# Fitting a nanobody to the mixed surface of RsfS

A protein surface that mixes oily and charged side chains asks two things of a binder: cover the hydrocarbon closely, and leave the polar groups either a partner or access to water. This site on the clostridial ribosomal silencing factor RsfS posed that problem, with aromatic and aliphatic residues lying among acids and histidines on a sheet bordered by loops and helices.

The target sequence: MESRELVEKIVSILEEKKAKDLNIIDIREISILADYFVICSGTSTTHIKTLADEVEEKMLEAGIELLHKEGYNSARWILLDYGEVVVHIFHEEDRQFYNLERLWADGVMKHRQ

The starting binder, a 116-residue nanobody: EVQLVESGGGLVQAGGSLRLSCAASGSISSAMVVGWYRQAPGKQRVVVASIFSNGLLLYSNSVKGRFTISRDNAKNTVYLQMNSLKPEDTAVYYCWLERDPGEEYWGQGTQVTVSS

Co-folded model of the target and the binder:
């Protein structure tokens, strides 16, 4: 599956589960291995874990393997690694303190949110 | 608390190389991201390179192909190999680590000066 198709599938799952502040960052110019970050927020630790669980479940149903998961237990910043696409799920209260989106903002792709 | 100490800076001629090291007082393998920033005189501090917990490497366009970030988790050390240095690379280089949002740790910085 092309990285663009991965992004669209992940975005659809996150939107269905009401992820907030969803953004896509094109990192192809600054990364050797990955093409995109997909970044969003959840409103609670439960919501953030649900977002991560739904992405993992739906991607597995489509035959797409999760390569790495980080930060799930604290649910303040969860990383889901799908190779060319890396998903970041932040607690909304912590979103404004992250440098990730601001540092790499030149690659931000507008999403229909 | 994690303390970060940079070393390896100095004066080098254009086209030369330097290797920066950042020794951490705690484990870096559990950090969500570790990396390097730099601040040139009169400029904002900007990201140079980073390593995420999954091993993903990111480089700014200005250094991609010339700099290599790496880490040695057993030594809790992050490296920045800087090749083909240009005067524009002159800056204070800072090691940086973030575990969770808002849990940032910074080194004191090491000066790199590239003369033409």
């Amino acid at each position: 599956m092309e990285s663009r198709e991965l992004v669209e599938k992940i975005v659809s799952i996150l939107e269905e589960k009401k992820a907030k502040d969803l953004n896509i960052i094109d990192i192809r110019e600054i990364s050797i291995l990955a093409d995109y970050f997909v970044i969003c927020s959840g409103t609670s630790t439960t919501h953030i874990k649900t977002l991560a669980d739904e992405v993992e479940e739906k991607m597995l149903e489509a035959g797409i393997e999760l390569l790495h998961k980080e930060g799930y237990n604290s649910a303040r910043w969860i990383l889901l690694d799908y190779g060319e696409v890396v998903v970041h799920i932040f607690h909304e209260e912590d979103r404004q303190f992250y440098n990730l989106e601001r540092l790499w903002a030149d690659g931000v792709m507008k999403h229909r949110q | 608390e994690v303390q970060l100490v940079e070393s390896g800076g100095g004066l080098v001629q254009a086209g030369g190389s330097l290797r920066l090291s950042c020794a951490a007082s705690g484990s870096i393998s559990s950090a969500m991201v570790v990396g390097w920033y730099r601040q040139a005189p009169g400029k904002q501090r900007v990201v140079v390179a980073s390593i995420f917990s999954n091993g993903l490497l990111l480089y700014s366009n200005s250094v991609k192909g010339r700099f290599t970030i790496s880490r040695d988790n057993a030594k809790n050390t992050v490296y920045l190999q800087m090749n083909s240095l240009k005067p524009e690379d002159t800056a204070v280089y800072y090691c940086w680590l973030e575990r969770d949002p808002g849990e940032e740790y910074w080194g004191q910085g090491t000066q790199v000066t590239v003369s033409s």

Residues are numbered sequentially along each chain, without an antibody numbering scheme. Every structure here, and every gain, loss or tie, was a computational estimate rather than a measurement. A script chose the mutations, and each candidate was compared with the parent sequence, meaning the best design up to that point.

## CDR2 on the target's sheet

The first candidate was F52Y+L56F. The binder's Phe52 lay among the target's Phe37, Leu79, His88 and Leu100, while its Leu56 rested against the target's Ala34 and Phe37. The predicted verdict was a large loss. No reliable complex emerged, so there were no new contacts to inspect. An added hydroxyl and a bulkier ring may have crowded this largely hydrophobic patch, though either could have been responsible.

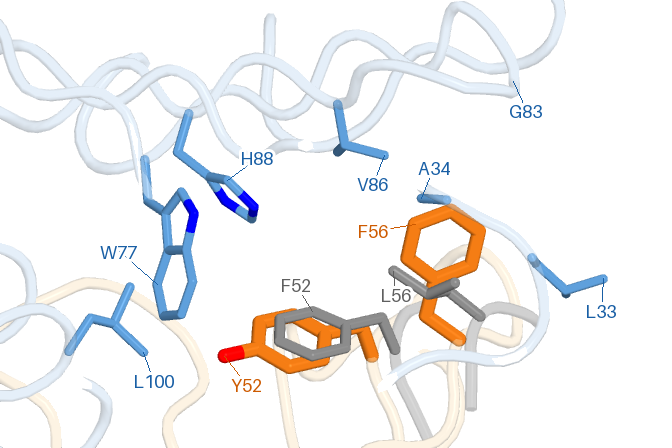
F52Y+L56F near the target's Ala34, Val86, His88 and Leu100, with old side chains in gray, new ones in orange and target residues in blue. Throughout, dashed lines are the polar contacts of just the one model drawn; the text follows the consensus of the predictions, so the two can differ.

Next came L57I+L58I, also in CDR2. The binder's Leu57 only grazed the target's loop from Ile30 to Ile32, whereas Leu58 nestled against the target's Ile30, Ser31, Phe37 and Trp104. In the prediction, the pair appeared to impair binding, and the binder's placement became uncertain. Isoleucine matches leucine in size but branches nearer the backbone, so shape may have mattered.

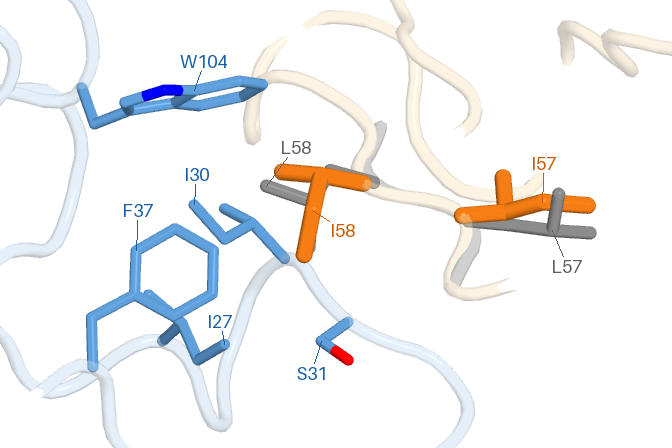
L57I+L58I beside the target's Ile30, Ser31, Phe37 and Trp104.

F52H+N54F changed Phe52 along with the binder's Asn54, which touched the target's His68 and Leu79 and hydrogen-bonded to its Asp81. Carrying both, the binder was predicted to bind worse than the parent sequence, with no trustworthy docking. The pair plausibly mismatched both sites, putting a polar ring in greasy surroundings and removing a hydrogen-bond donor beside an acid.

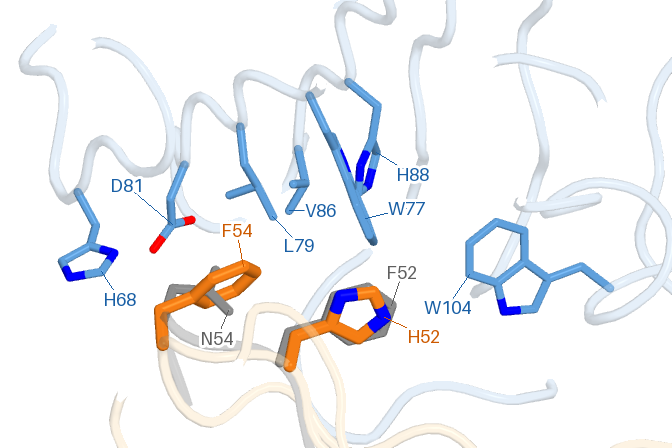
F52H+N54F with the target's His68, Leu79, Asp81 and His88.

## Around the target's Glu70 and Trp77

S53A+E98D trimmed two binder side chains: Ser53 in CDR2, against the target's Glu70, and Glu98 in CDR3, against its Trp77. This variant behaved in the model as an improved binder and became the parent sequence. Ala53 still met Glu70, and the shorter Asp98 kept Trp77 while also touching the target's Gln96. CDR3 may have seated more comfortably, but the credit could not be divided between the mutations.

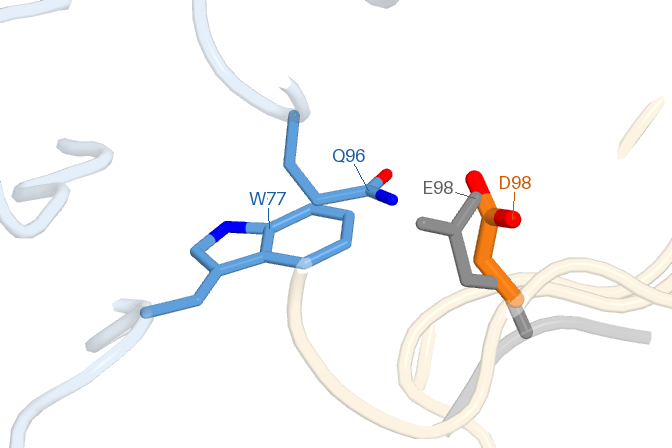
E98D next to the target's Trp77 and Gln96.

M32F+L58P replaced the binder's Met32, a CDR1 residue spanning the target's Glu70, Trp77 and Leu79, together with Leu58 in its niche by the target's Trp104. The computed result was a heavy loss, without a credible bound structure. Phenylalanine lacks methionine's flexibility, and proline constrains the backbone while giving up leucine's reach; either could have spoiled the fit.

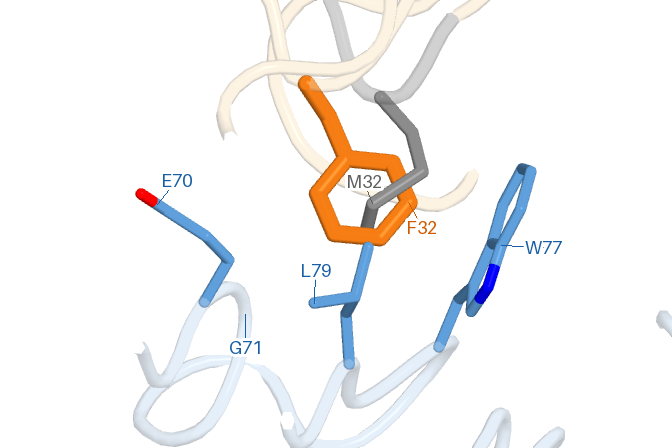
M32F among the target's Glu70, Gly71, Trp77 and Leu79.

## CDR2 from the Ile30 loop to the sheet

L56M+L57K altered the binder's Leu56, which covered the target's Ala34 and Phe37, and Leu57, which skimmed its Ile30 and Ser31. The combination was predicted to weaken binding. Met56 kept Phe37 but traded Ala34 for the target's Val86, while Lys57 stayed peripheral. Losing the fit against Ala34 was one possible cost, though the new charge was not tested separately.

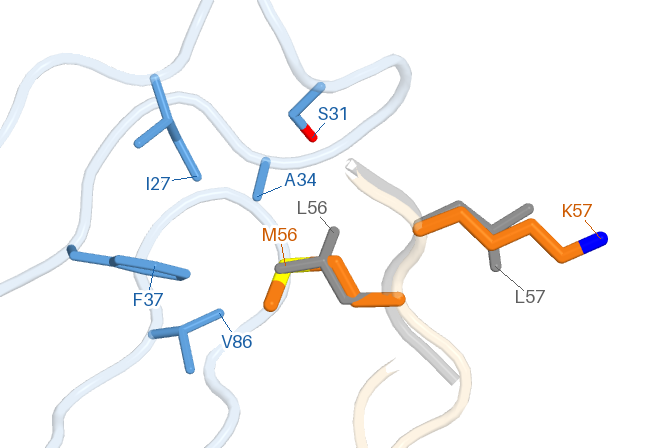
L56M+L57K near the target's Ser31, Ala34, Phe37 and Val86.

L57Y+L58I revisited the lightly engaged Leu57 and its neighbor Leu58, which bridged the target's Ile30 loop to Phe37 and Trp104. With these mutations, the modelled binder fell short of the parent sequence. Tyr57 added no substantial contact, and Ile58 held Ile30, Phe37 and Trp104 but lost the target's Ser31. Both candidates containing Ile58 had now fared worse, suggesting that its branching suited the niche poorly.

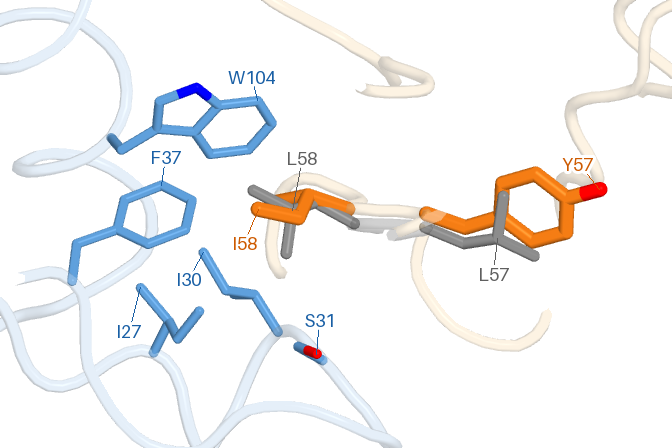
L57Y+L58I alongside the target's Ile30, Ser31, Phe37 and Trp104.

N54Q+D100H lengthened the binder's Asn54, partner to the target's Asp81, and replaced Asp100 in CDR3, which brushed the target's Gln96. The variant behaved computationally as a severely compromised binder, and its position could not be established. Glutamine retains the amide but carries it farther out, perhaps too far for Asp81. His100 might also have contributed.

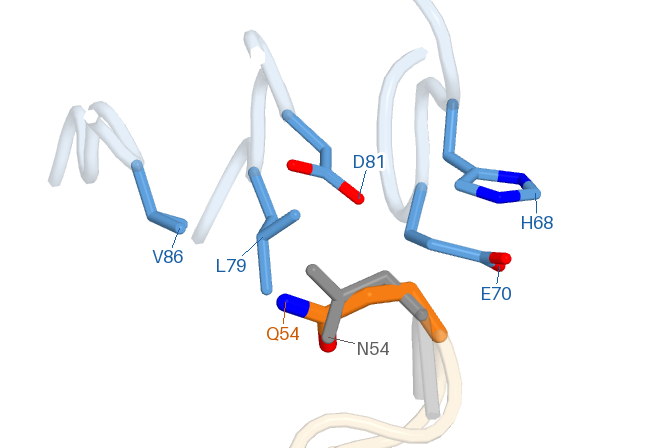
N54Q by the target's His68, Leu79 and Asp81.

L58G+E103I removed the Leu58 side chain from between the target's Ile30 and Trp104, and made the binder's Glu103, in faint contact with the target's Gln96, hydrophobic. The prediction was a steep loss, with no dependable complex. Glycine would leave the niche empty and loosen the backbone, a likelier explanation than the change at the edge of CDR3.

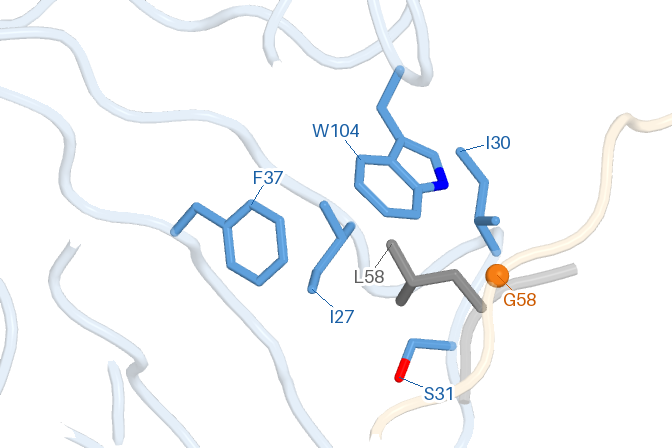
L58G facing the target's Ile30, Ser31, Phe37 and Trp104.

## CDR3 near the target's Gln96 and Tyr98

D98Q+E103G removed two negative charges from the binder. Asp98 had rested on the target's Trp77 and Gln96, and Glu103 had just reached Gln96. The pair appeared to have no real effect on predicted binding, and the parent sequence stayed. Gln98 touched the target's Trp77 and Tyr98, and Gly103 grazed its Phe97. Elsewhere, the binder's Met32 lost the target's Leu79, and its Pro101 lost the target's Asp94. Neither charge seemed essential, although gains and losses may have cancelled.

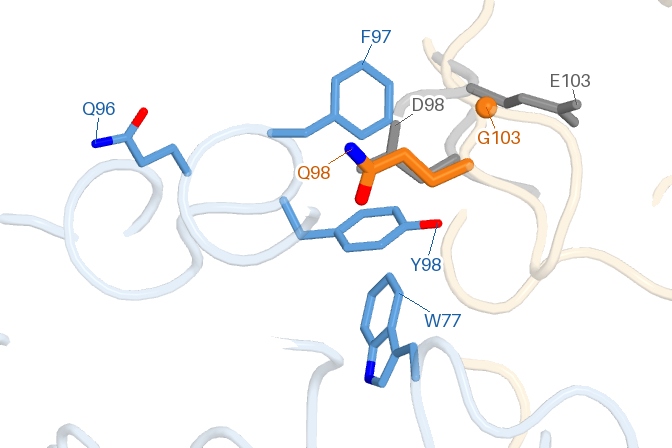
D98Q+E103G around the target's Trp77, Gln96, Phe97 and Tyr98.

L57S+D98N put a small polar residue in place of Leu57, at the fringe of the target's Ile30 and Ser31, and an amide in place of Asp98, against the target's Trp77 and Gln96. Carrying them, the binder was expected to bind much like the parent sequence, which was retained. Ser57 remained marginal, while Asn98 left Trp77 and hydrogen-bonded to Gln96. Position 57 apparently did not need a hydrophobic side chain.

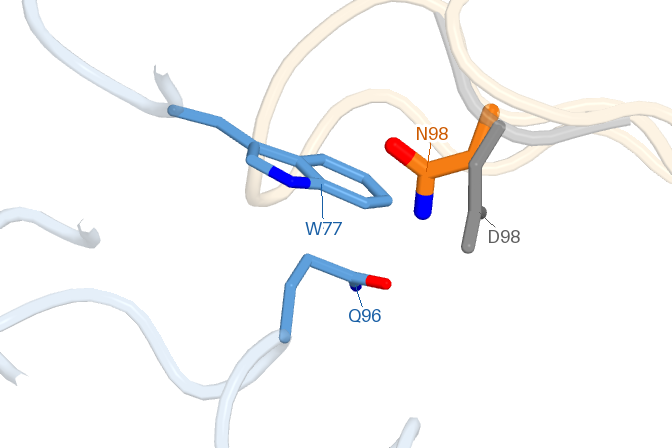
D98N with the target's Trp77 and Gln96.

G102T+E104G changed two more CDR3 residues: Gly102, which brushed the target's Gln96, and Glu104, which brushed its Asn99. The variant behaved in the model as a greatly improved binder and became the parent sequence. Thr102 only skimmed the target's Arg76, Asp94 and Arg112, and Gly104 made no lasting contact. However, the binder's Phe52 gained the target's Trp77, and its Asp98 now leaned on and hydrogen-bonded to the target's Tyr98. The benefit was probably indirect: threonine restricts a backbone and glycine frees it, so together they may have reshaped the loop.

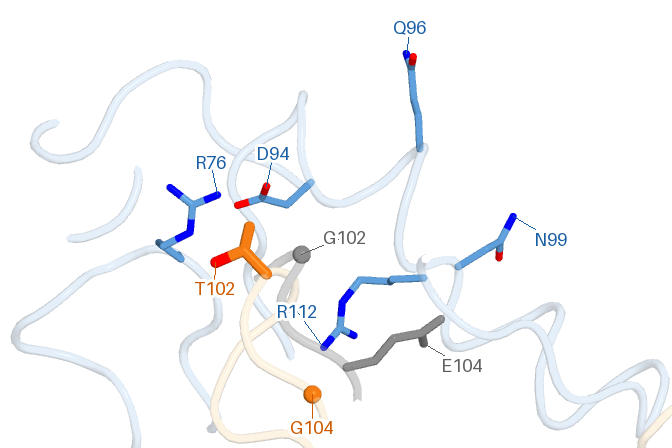
G102T+E104G near the target's Arg76, Asp94, Gln96, Asn99 and Arg112.

A53L+G104A enlarged the binder's Ala53, against the target's Glu70, and its Gly104, which had no persistent partner. The computed verdict was a large loss. Leu53 still touched Glu70 and Ala104 remained unengaged, but the binder's Phe52 lost the target's Leu100. Extra bulk beside the acid may have displaced CDR2, or alanine may have disfavored a CDR3 conformation open to glycine.

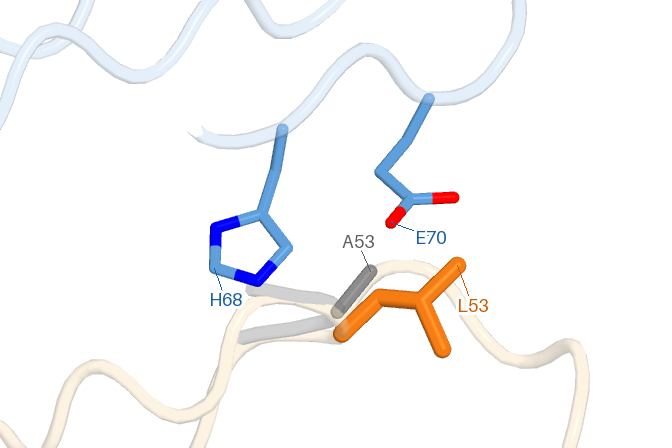
A53L beside the target's His68 and Glu70.

## The niche between the target's Ile30 and Trp104

L58V+D98S shortened the binder's Leu58, in contact with the target's Ile30, Ser31, Phe37 and Trp104, and its Asp98, bonded to the target's Tyr98. The pair appeared to impair predicted binding sharply. Ser98 preserved the hydrogen bond and contact with Tyr98, but Val58 reached only Ile30 and Trp104. The binder's Phe52 picked up Trp104 and let go of the target's Trp77 and Leu100. An underfilled niche, with CDR2 shifting in response, seemed the likelier cause.

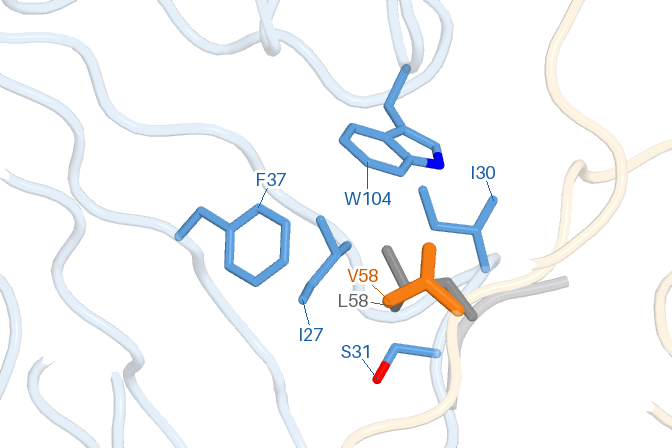
L58V among the target's Ile30, Ser31, Phe37 and Trp104.

V33E+L58A put an acid at the binder's Val33, a CDR1 residue against the target's Trp77, and cut Leu58, beside the target's Phe37 and Trp104, down to a methyl group. With both, the binder was predicted to bind far worse than the parent sequence, and no convincing arrangement was found. A charge pressed against tryptophan and a cavity in the niche were both plausible penalties.

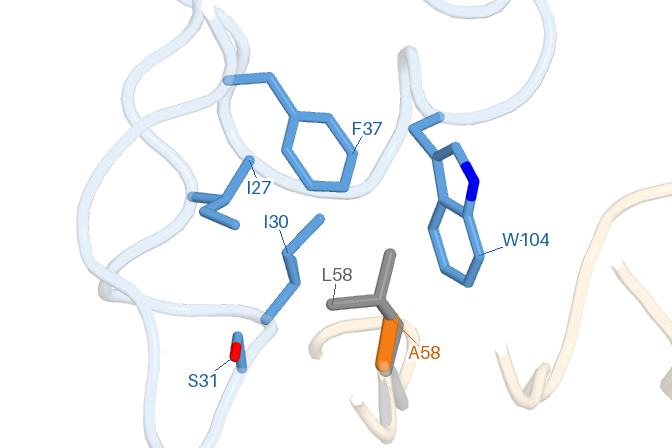
L58A with the target's Ile30, Ser31, Phe37 and Trp104.

L58Y+D98E enlarged Leu58 between the target's Ile30 and Trp104, and restored the original glutamate in place of Asp98, the partner of the target's Tyr98. This variant was modelled as a badly compromised binder, without a reliable docked structure. Tyrosine may have overfilled the niche, and the longer acid may have disturbed the bond to Tyr98.

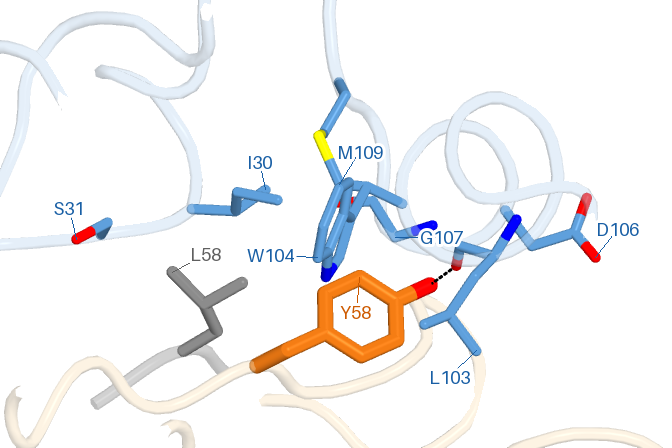
L58Y near the target's Ile30, Ser31, Leu103 and Trp104.

## The whole interface

The best design carried S53A+E98D+G102T+E104G. It was predicted to bind far better than the starting nanobody, with a confidently modelled interface.

Its sequence: EVQLVESGGGLVQAGGSLRLSCAASGSISSAMVVGWYRQAPGKQRVVVASIFANGLLLYSNSVKGRFTISRDNAKNTVYLQMNSLKPEDTAVYYCWLDRDPTEGYWGQGTQVTVSS

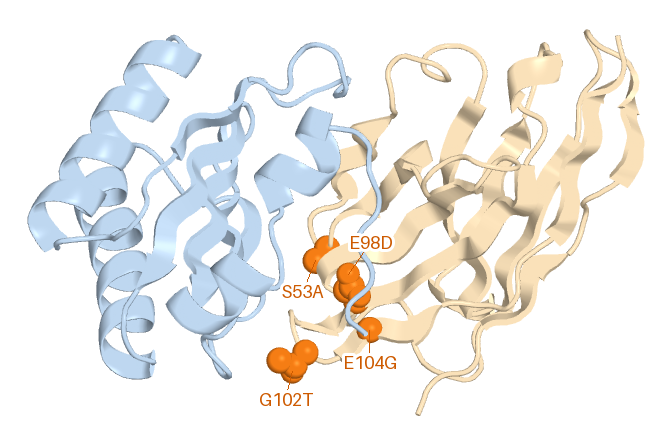
The final complex, with the target in pale blue, the binder in pale orange and the side chains that differ from the start as orange spheres.

The predictions favored a closely fitted hydrophobic center in CDR2: Phe52 among the target's Phe37, Trp77, Leu79, His88 and Leu100; Leu56 against its Ala34 and Phe37; and Leu58 between its Ile30 loop, Phe37 and Trp104. Every candidate that changed one of these lost ground, although each also carried a second mutation. Beside them, the preference appeared to be for a small residue at binder position 53 and a short hydrogen-bond donor, Asn54, facing the target's Asp81.

The binder's Met32, Val33 and Pro101 covered the target's Trp77. In CDR3, the predictions favored the Thr102 and Gly104 pair, with a short polar side chain at position 98 able to bond to the target's Tyr98.

Untested contacts completed the model. The binder's Tyr59, Asn61 and Lys64 hydrogen-bonded to the target's Glu29 to Ser31 segment. Framework residues Tyr37, Arg45 and Val47 bonded to its C-terminal tail, with Val47 also covering the target's Leu103 and Trp104.

The changes to avoid, on these predictions, were resizing or rebranching Leu58, making Phe52 more polar, and adding bulk at binder positions 53 and 54. The more promising place to explore was the edge of CDR3, where residues with little contact of their own seemed to influence how their neighbors met the target.